# Side-chain changes in a minibinder against a Myroides TonB domain protein

The target was a TonB C-terminal domain-containing protein from Myroides.

Target sequence: MKKKILLVSTVLALLTTADITAQVKKDNTPPNRDQTTKSYSKEATPVRSRISIEQLSRNLTKAFKEKFPTNAVDYDRSVIFDFMIEPDGTASYIEVVRSDFDKVMEVHLIQLIDKVTMNAWEPASLKGKKIPMQYTVKLYVMKGN

Starting binder sequence: MTLEEVDKELEEALEEAIENFAYAFNLYENGGISERSIELLKKYYKREFKKILKKYEELEAAQ

Predicted starting complex, target first:
């Protein structure tokens, strides 16, 4: 018991303090990255959306228009989201990478996209096990009529 | 929950973490994911190992 508590505590300390990115590969002649993916995991599947990107944008636009009916323009505005998709399909972290909105509005967009994508994600897998993984997507708040 | 069940959960979590980090590093080195994704993966596994630590502490306290 005491030995296991110490082991887990050590793992936690390593995760807290280790600079896992310190061993960046030298970038001399990039073969395609495909060799690494093939050799590492042909059984990996990426995060997928169960809803088309076009429909996600329509859903986001509908939610945006409902909440901010006076914020309408005659052109499409883009927003790039990063999600961390957990093994159960939920998004544990969402941020805006870049957008055509100000920072205050970006906070609202995160709340809206979280709601409209609640059941949209198929998580990544590795060797038949669901794993946490990043997903990045560009969506649009489409123009009003 | 028994000690054996918690030990199995720990072994599975360690194996999964090792494999997922190795896979994520390959994606990172090839530009498939960002450094931010590595940091979030660290947060995810810290959360999972904290849950396991709590289970061991509860078993210890029940003795």
């Amino acid at each position: 018991m005491k030995k296991k508590i110490l082991l887990v505590s050590t793992v936690l300390a390593l995760l807290t303090t280790a600079d896992i990115t310190a061993q960046v590969k030298k970038d001399n002649t990039p073969p395609n990255r495909d060799q690494t993916t093939k050799s590492y995991s042909k059984e990996a599947t990426p995060v997928r959306s169960r809803i088309s990107i076009e429909q996600l944008s329509r859903n986001l636009t509908k939610a945006f228009k409902e909440k901010f009916p006076t914020n309408a323009v005659d052109y499409d505005r883009s927003v790039i989201f990063d999600f961390m998709i957990e093994p159960d399909g939920t998004a544990s972290y969402i941020e805006v990478v870049r957008s055509d909105f100000d920072k205050v509005m970006e906070v609202h967009l995160i709340q809206l996209i979280d709601k409209v994508t609640m059941n949209a994600w198929e998580p990544a897998s590795l060797k038949g096990k669901k794993i946490p993984m990043q997903y990045t997507v560009k969506l649009y708040v489409m123009k009003g009529n | 929950m028994t000690l054996e069940e918690v030990d199995k959960e720990l072994e599975e979590a360690l194996e999964e973490a090792i494999e997922n980090f190795a896979y994520a590093f390959n994606l990172y080195e090839n530009g498939g994911i960002s450094e931010r994704s590595i940091e979030l993966l660290k947060k995810y596994y810290k959360r999972e190992f904290k849950k396991i630590l709590k289970k061991y502490e509860e078993l210890e306290a029940a003795q």

Every structure and outcome here reflects a computed view of the interface, and none was measured in a laboratory.

## Along the target's loops and strands

The first mutant made two changes to the starting binder, Asn20Glu/Glu60Phe. Asn20, in the binder's first helix, had rested on target Ile131 and hydrogen-bonded to the backbone of target Pro132. Glu60, in the second helix, had touched target Met1 and Ile5. Predicted binding deteriorated sharply, so the starting binder remained the parent, the best design so far and the base for the next mutant. No reliable pose emerged. Glutamate cannot donate a hydrogen bond as asparagine can, but either change could have caused the loss.

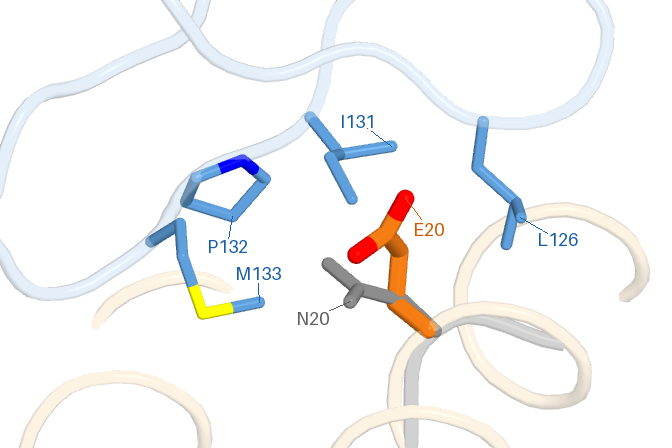
Asn20Glu is laid onto the parent's pose, with the old side chain gray, the new one orange, and target Leu126, Ile131, Pro132 and Met133 blue. Dashes in these pictures mark polar contacts in a single prediction; the discussion ignores those that don't recur across predictions.

Tyr44His altered a second-helix residue that had lain against target Glu86, Pro87 and Pro132. The modelled interface bound far worse, and the parent was kept. The mutant could not be placed with confidence. Aromatic rings stack well against proline, and the smaller, more polar histidine probably covered these two prolines poorly.

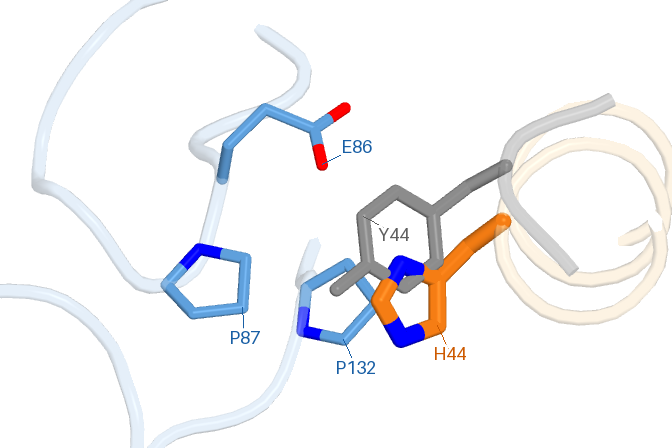
Tyr44His is shown with target Glu86, Pro87 and Pro132.

Asn30Gly removed a side chain near the end of the first helix that had touched target Arg33. Computed binding was much weaker, and Asn30 stayed. The binder's position became uncertain. Besides giving up that contact, the flexible glycine may have loosened the helix.

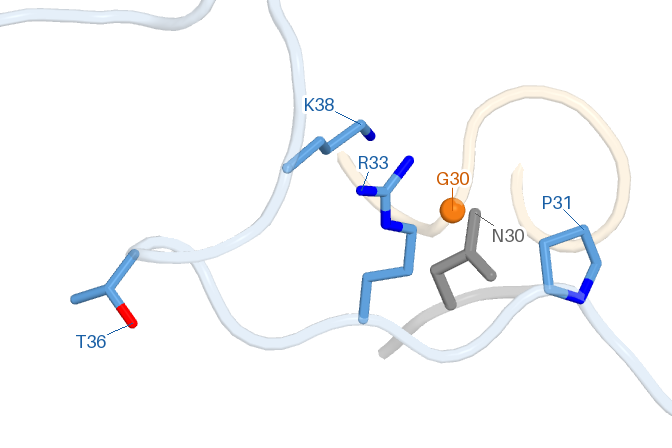
Asn30Gly is shown with target Pro31, Arg33, Thr36 and Lys38.

Arg47Leu replaced a second-helix arginine that had formed a salt bridge with target Glu86. This form was predicted to grip the target less tightly and was set aside. It gave no dependable pose, but leucine has no charge to offer a carboxylate, so the missing bridge was a likely cause.

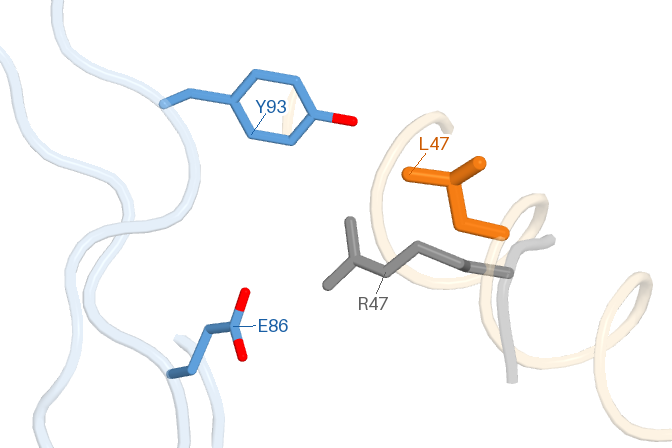
Arg47Leu appears beside target Glu86 and Tyr93.

Arg47Asp reversed the charge of the same partner of target Glu86. Predicted binding was impaired, and the parent kept its arginine. Again the geometry was unresolved. Aspartate might repel the glutamate, but since neutral leucine also did worse, the simplest shared explanation was loss of the positive charge.

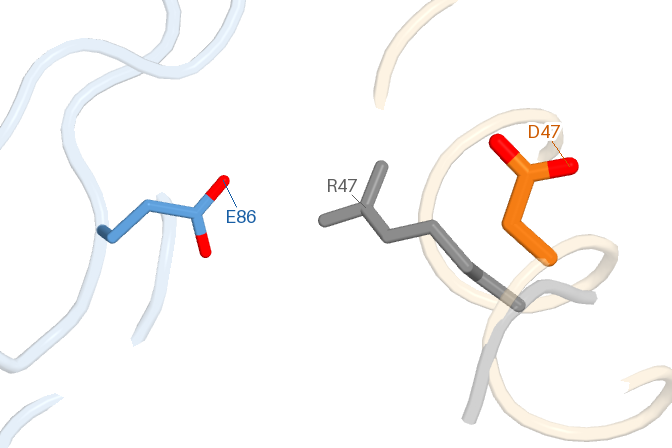
Arg47Asp appears beside target Glu86.

Asn20His put a ring where the binder's asparagine had met target Ile131 and the Pro132 backbone. Predicted binding persisted about unchanged, and the parent stayed. His20 kept the Ile131 contact without the hydrogen bond. Binder Arg36 gained a salt bridge to target Asp82, while the binder's loop lost contacts with target Met133 and Gln134. Gains and losses may have balanced, and the hydrogen bond at position 20 appeared dispensable.

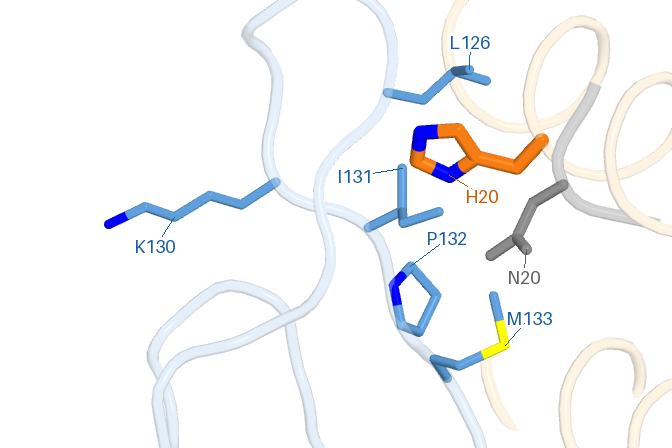
Asn20His is drawn among target Leu126, Lys130, Ile131, Pro132 and Met133.

## The first helix and the binder's turn

Leu10Phe enlarged a first-helix residue that had touched Val8 in the target's N-terminal helix. The modelled interface bound better, and this mutant became the parent. Phe10 reached target Leu7, Val8 and Val11. Elsewhere, binder Glu16 gained a salt bridge to target Lys129 and binder Leu41 met target Met84, while binder Ile33 left target Gln134. Broader coverage of the hydrophobic helix may have helped, although the distant adjustments could also have contributed.

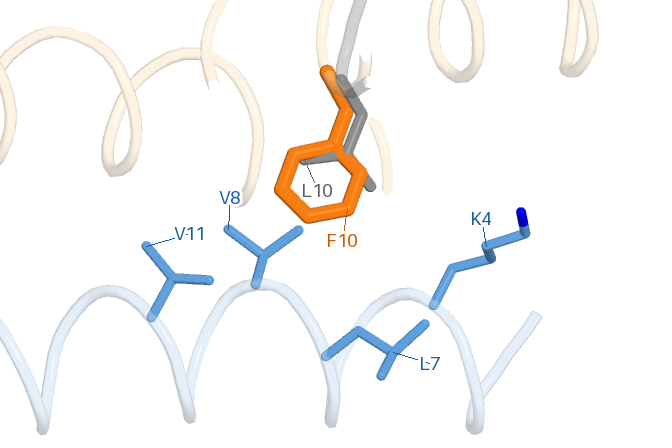
Leu10Phe is shown with target Lys4, Leu7, Val8 and Val11.

Asn20Arg placed a long, positive side chain where the binder had contacted target Ile131 and Pro132. Computed binding was far weaker than that of the Phe10 parent, which was retained. No trustworthy pose was found. Since histidine had been tolerated without the hydrogen bond, arginine's length or charge beside this largely nonpolar patch was the likelier problem.

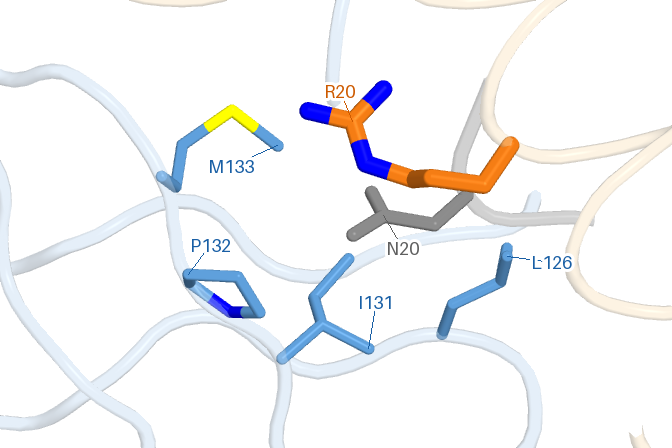
Asn20Arg is shown with target Leu126, Ile131, Pro132 and Met133.

Ser37Gly removed a small side chain, early in the second helix, that had pressed against target Gln134. This form was predicted to grip much more tightly and became the parent, carrying Phe10 with it. Gly37 only grazed Gln134, but binder Ile33 regained its contact there. Binder Phe25 also met target Ile20, and binder Lys43 met target Tyr93. Glycine usually costs helix stability, so the gain suggested that removing the serine let neighbouring surfaces settle together.

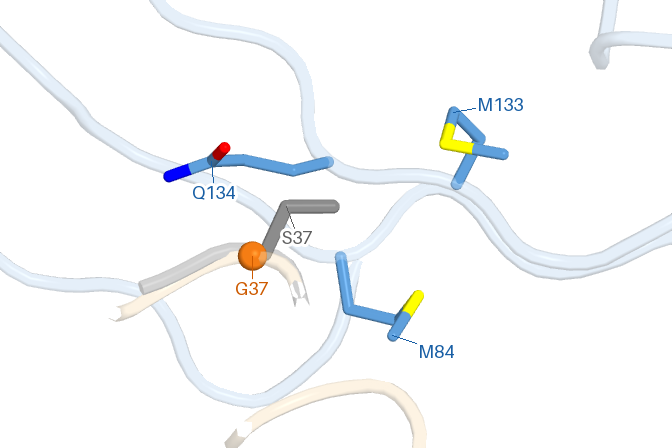
Ser37Gly appears beside target Met84, Met133 and Gln134.

Ser34Leu changed a residue in the loop between the binder's helices, where serine had made both backbone and side-chain hydrogen bonds to target Gln134. Predicted binding was severely impaired, and Ser34 stayed. The complex had no well-defined arrangement. Leucine lacks the hydroxyl, and its bulk may also have disturbed the backbone's approach to the target strand.

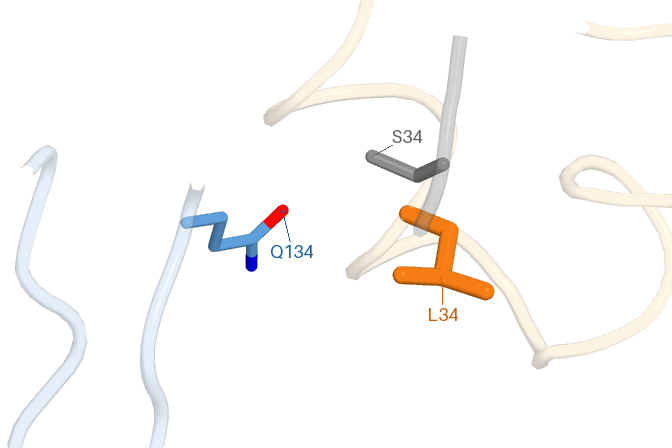
Ser34Leu appears beside target Gln134.

Arg36Glu reversed a charge near the start of the second helix. In the parent, this arginine had formed salt bridges with target Asp82 and Glu95 and a hydrogen bond to the target's Tyr93 backbone. Binding was expected to remain about the same, and the change was not adopted. Glu36 sat close to the like charge of target Glu95. New contacts, from binder Glu16 to target Ile131 and from the binder's Gly31 backbone to target Arg33, may have compensated, but the contacts did not clearly explain the tolerance.

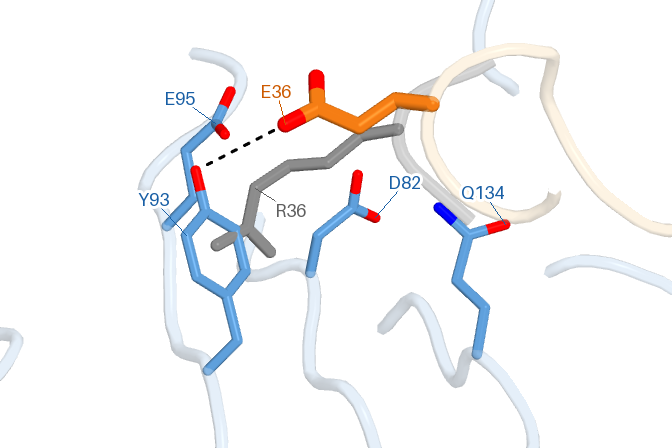
Arg36Glu is drawn among target Asp82, Tyr93, Glu95 and Gln134.

Asn20Arg was then made in the parent carrying Gly37, where the asparagine still touched target Ile131 and bonded to the Pro132 backbone. The modelled interface bound far worse, and the parent stood. Once more there was no reliable pose, suggesting that the difficulty with arginine did not depend on binder position 37.

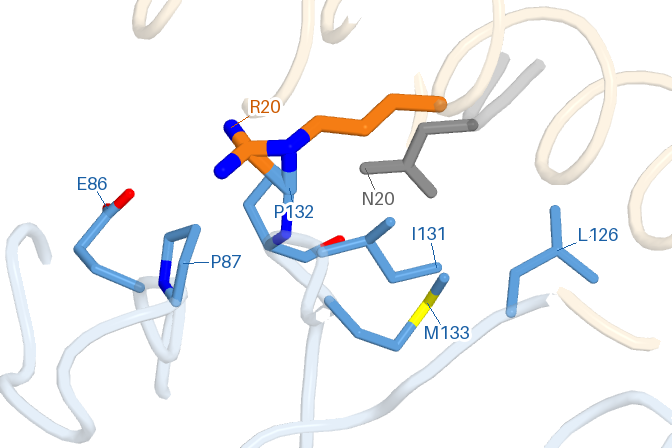
Asn20Arg is drawn with target Glu86, Pro87, Leu126, Ile131, Pro132 and Met133.

Leu27Phe enlarged a first-helix leucine that had nestled against target Met133. Computed binding was much weaker, so Leu27 stayed. Phe27 made no lasting contact with the target. The rigid ring probably did not fit the space that leucine had filled, although the same substitution had helped at binder position 10.

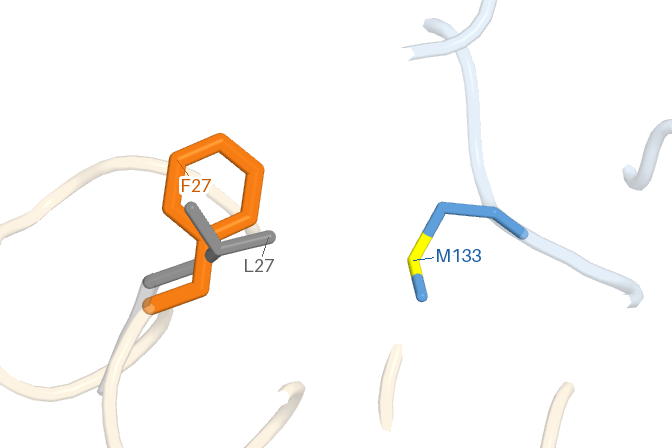
Leu27Phe is shown with target Met133.

## Facing the target's helices and its Lys127 loop

Asn20Val/Phe25Glu changed two first-helix residues. Asn20 had contacted target Ile131 and Pro132, and Phe25 had leaned on target Ile20. This form was predicted to grip more tightly, and both changes entered the parent. Val20 touched target Ile131 without the backbone hydrogen bond, Glu25 lay against target Val24, and binder Glu60 gained a contact with target Lys2. A compact hydrophobic valine plausibly suited the isoleucine, but neither change was tested alone, so neither could be given the credit.

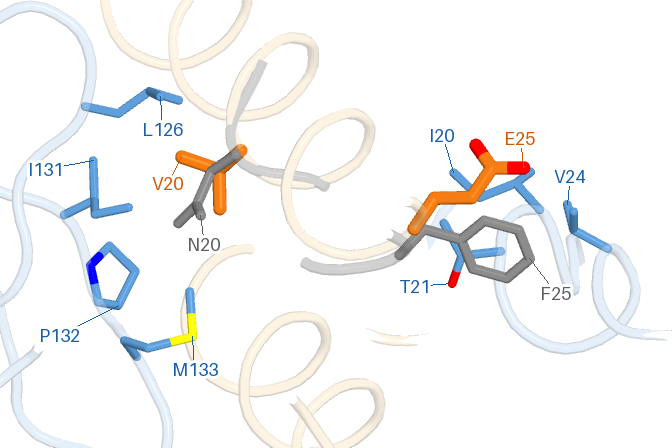
Asn20Val/Phe25Glu is shown with target residues including Ile20, Val24, Ile131 and Pro132.

Phe49Trp widened a second-helix ring that had sat against target Val11, Leu12 and Leu15. Predicted binding was preserved, and the parent kept Phe49. Trp49 touched the same residues. Binder Tyr56 gained target Ile5, while binder Phe10 and Leu14 lost target Val11. The larger ring seemed to redistribute the packing without improving it.

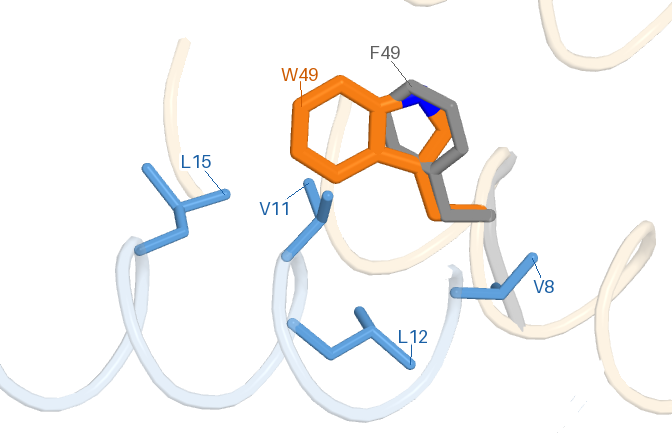
Phe49Trp appears beside target Val8, Val11, Leu12 and Leu15.

Glu19His replaced a first-helix glutamate that had formed a salt bridge with target Lys127. Predicted binding persisted essentially unchanged, and Glu19 stayed. His19 only brushed target Leu126 and Lys127. The bridge had probably contributed little, as is common when water competes for both charges.

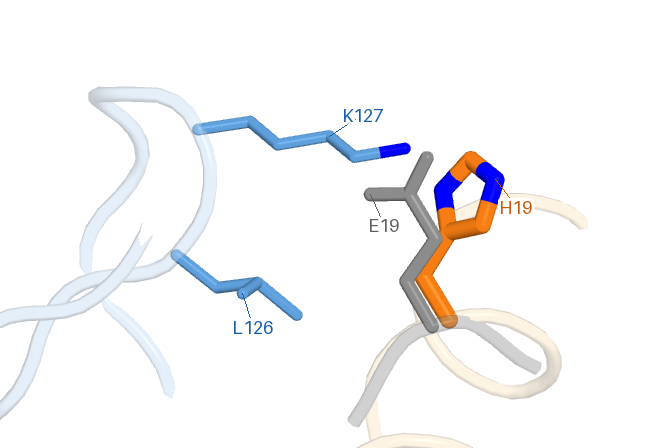
Glu19His appears beside target Leu126 and Lys127.

Phe10Ala/Tyr28Val shrank two aromatic residues of the first helix. Phe10 had covered target Leu7, Val8 and Val11, and Tyr28 had touched target Lys25. The modelled interface bound about as well, and the parent was retained. Ala10 had no stable partner, Val28 met target Val24, and the salt bridge from binder Asp7 to target Lys4 disappeared along with some second-helix packing. These contacts did not explain the result. Val28 may have offset a loss, or Phe10 may have mattered less in this parent.

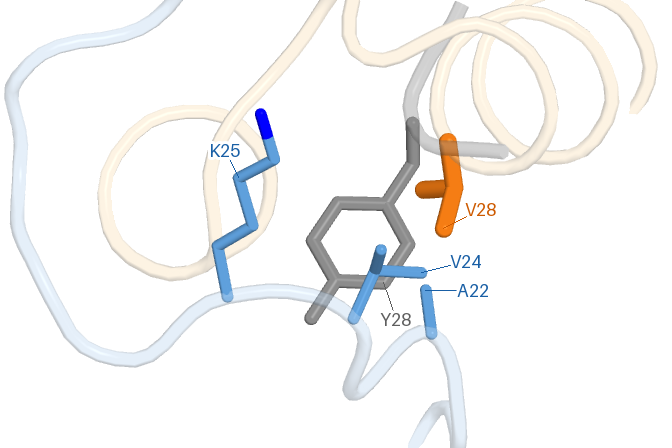
Tyr28Val is drawn with target Ala22, Val24 and Lys25.

Glu29Phe put a ring at a first-helix position that had made no consistent contact with the target. Computed binding was practically unaltered, and the change was not kept. Phe29 reached target Val24, while binder Lys46 lost target Thr16. The added contact may have been too peripheral to matter.

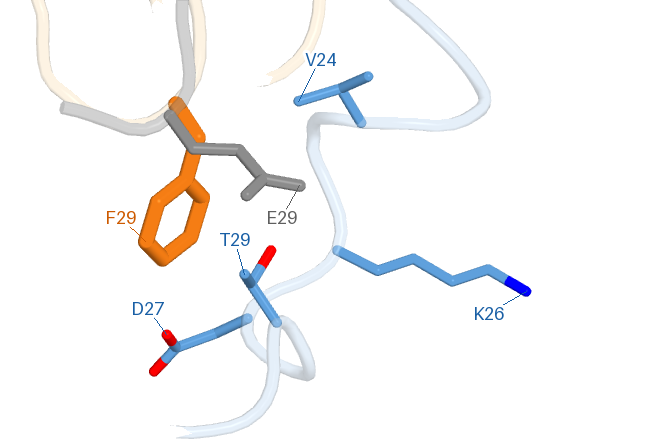
Glu29Phe is drawn with target Val24, Lys26, Asp27 and Thr29.

## The whole interface

The best design was Leu10Phe/Asn20Val/Phe25Glu/Ser37Gly. It was predicted to bind far better than the starting binder, with a confidently modelled interface.

Its sequence: MTLEEVDKEFEEALEEAIEVFAYAENLYENGGISERGIELLKKYYKREFKKILKKYEELEAAQ

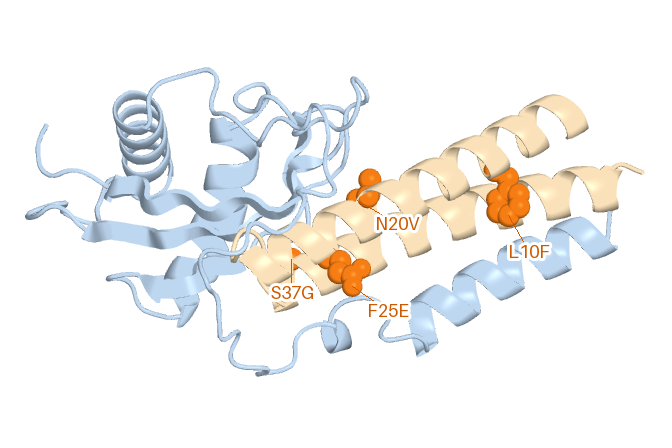
The whole complex shows the target in pale blue and the binder in pale orange, with side chains that differ from the start as orange spheres.

The predictions favored a close fit around the target's Ile131 to Gln134 segment and nearby Glu86 and Pro87. On the binder, that meant tyrosine at 44 against the prolines, leucine at 27 against Met133, a hydrogen-bonding serine at 34, glycine at 37 beside Gln134, and a positive arginine at 47 for Glu86. Asparagine was also preferred to glycine at 30. Binder position 20 accepted asparagine or histidine, and did best as valine paired with Glu25.

Along the target's N-terminal helix, the favored design offered hydrophobic side chains at binder positions 10, 14, 49 and 53. Phenylalanine outperformed leucine at 10, though alanine was tolerated alongside Val28. Extra aromatic bulk at 29 or 49 brought no predicted gain, and the salt bridges from 19 and 36 were replaceable.

The changes to avoid, by these predictions, were arginine at binder position 20, phenylalanine at 27, glycine at 30, leucine at 34, histidine at 44, loss of the positive charge at 47, and the Asn20Glu/Glu60Phe pair.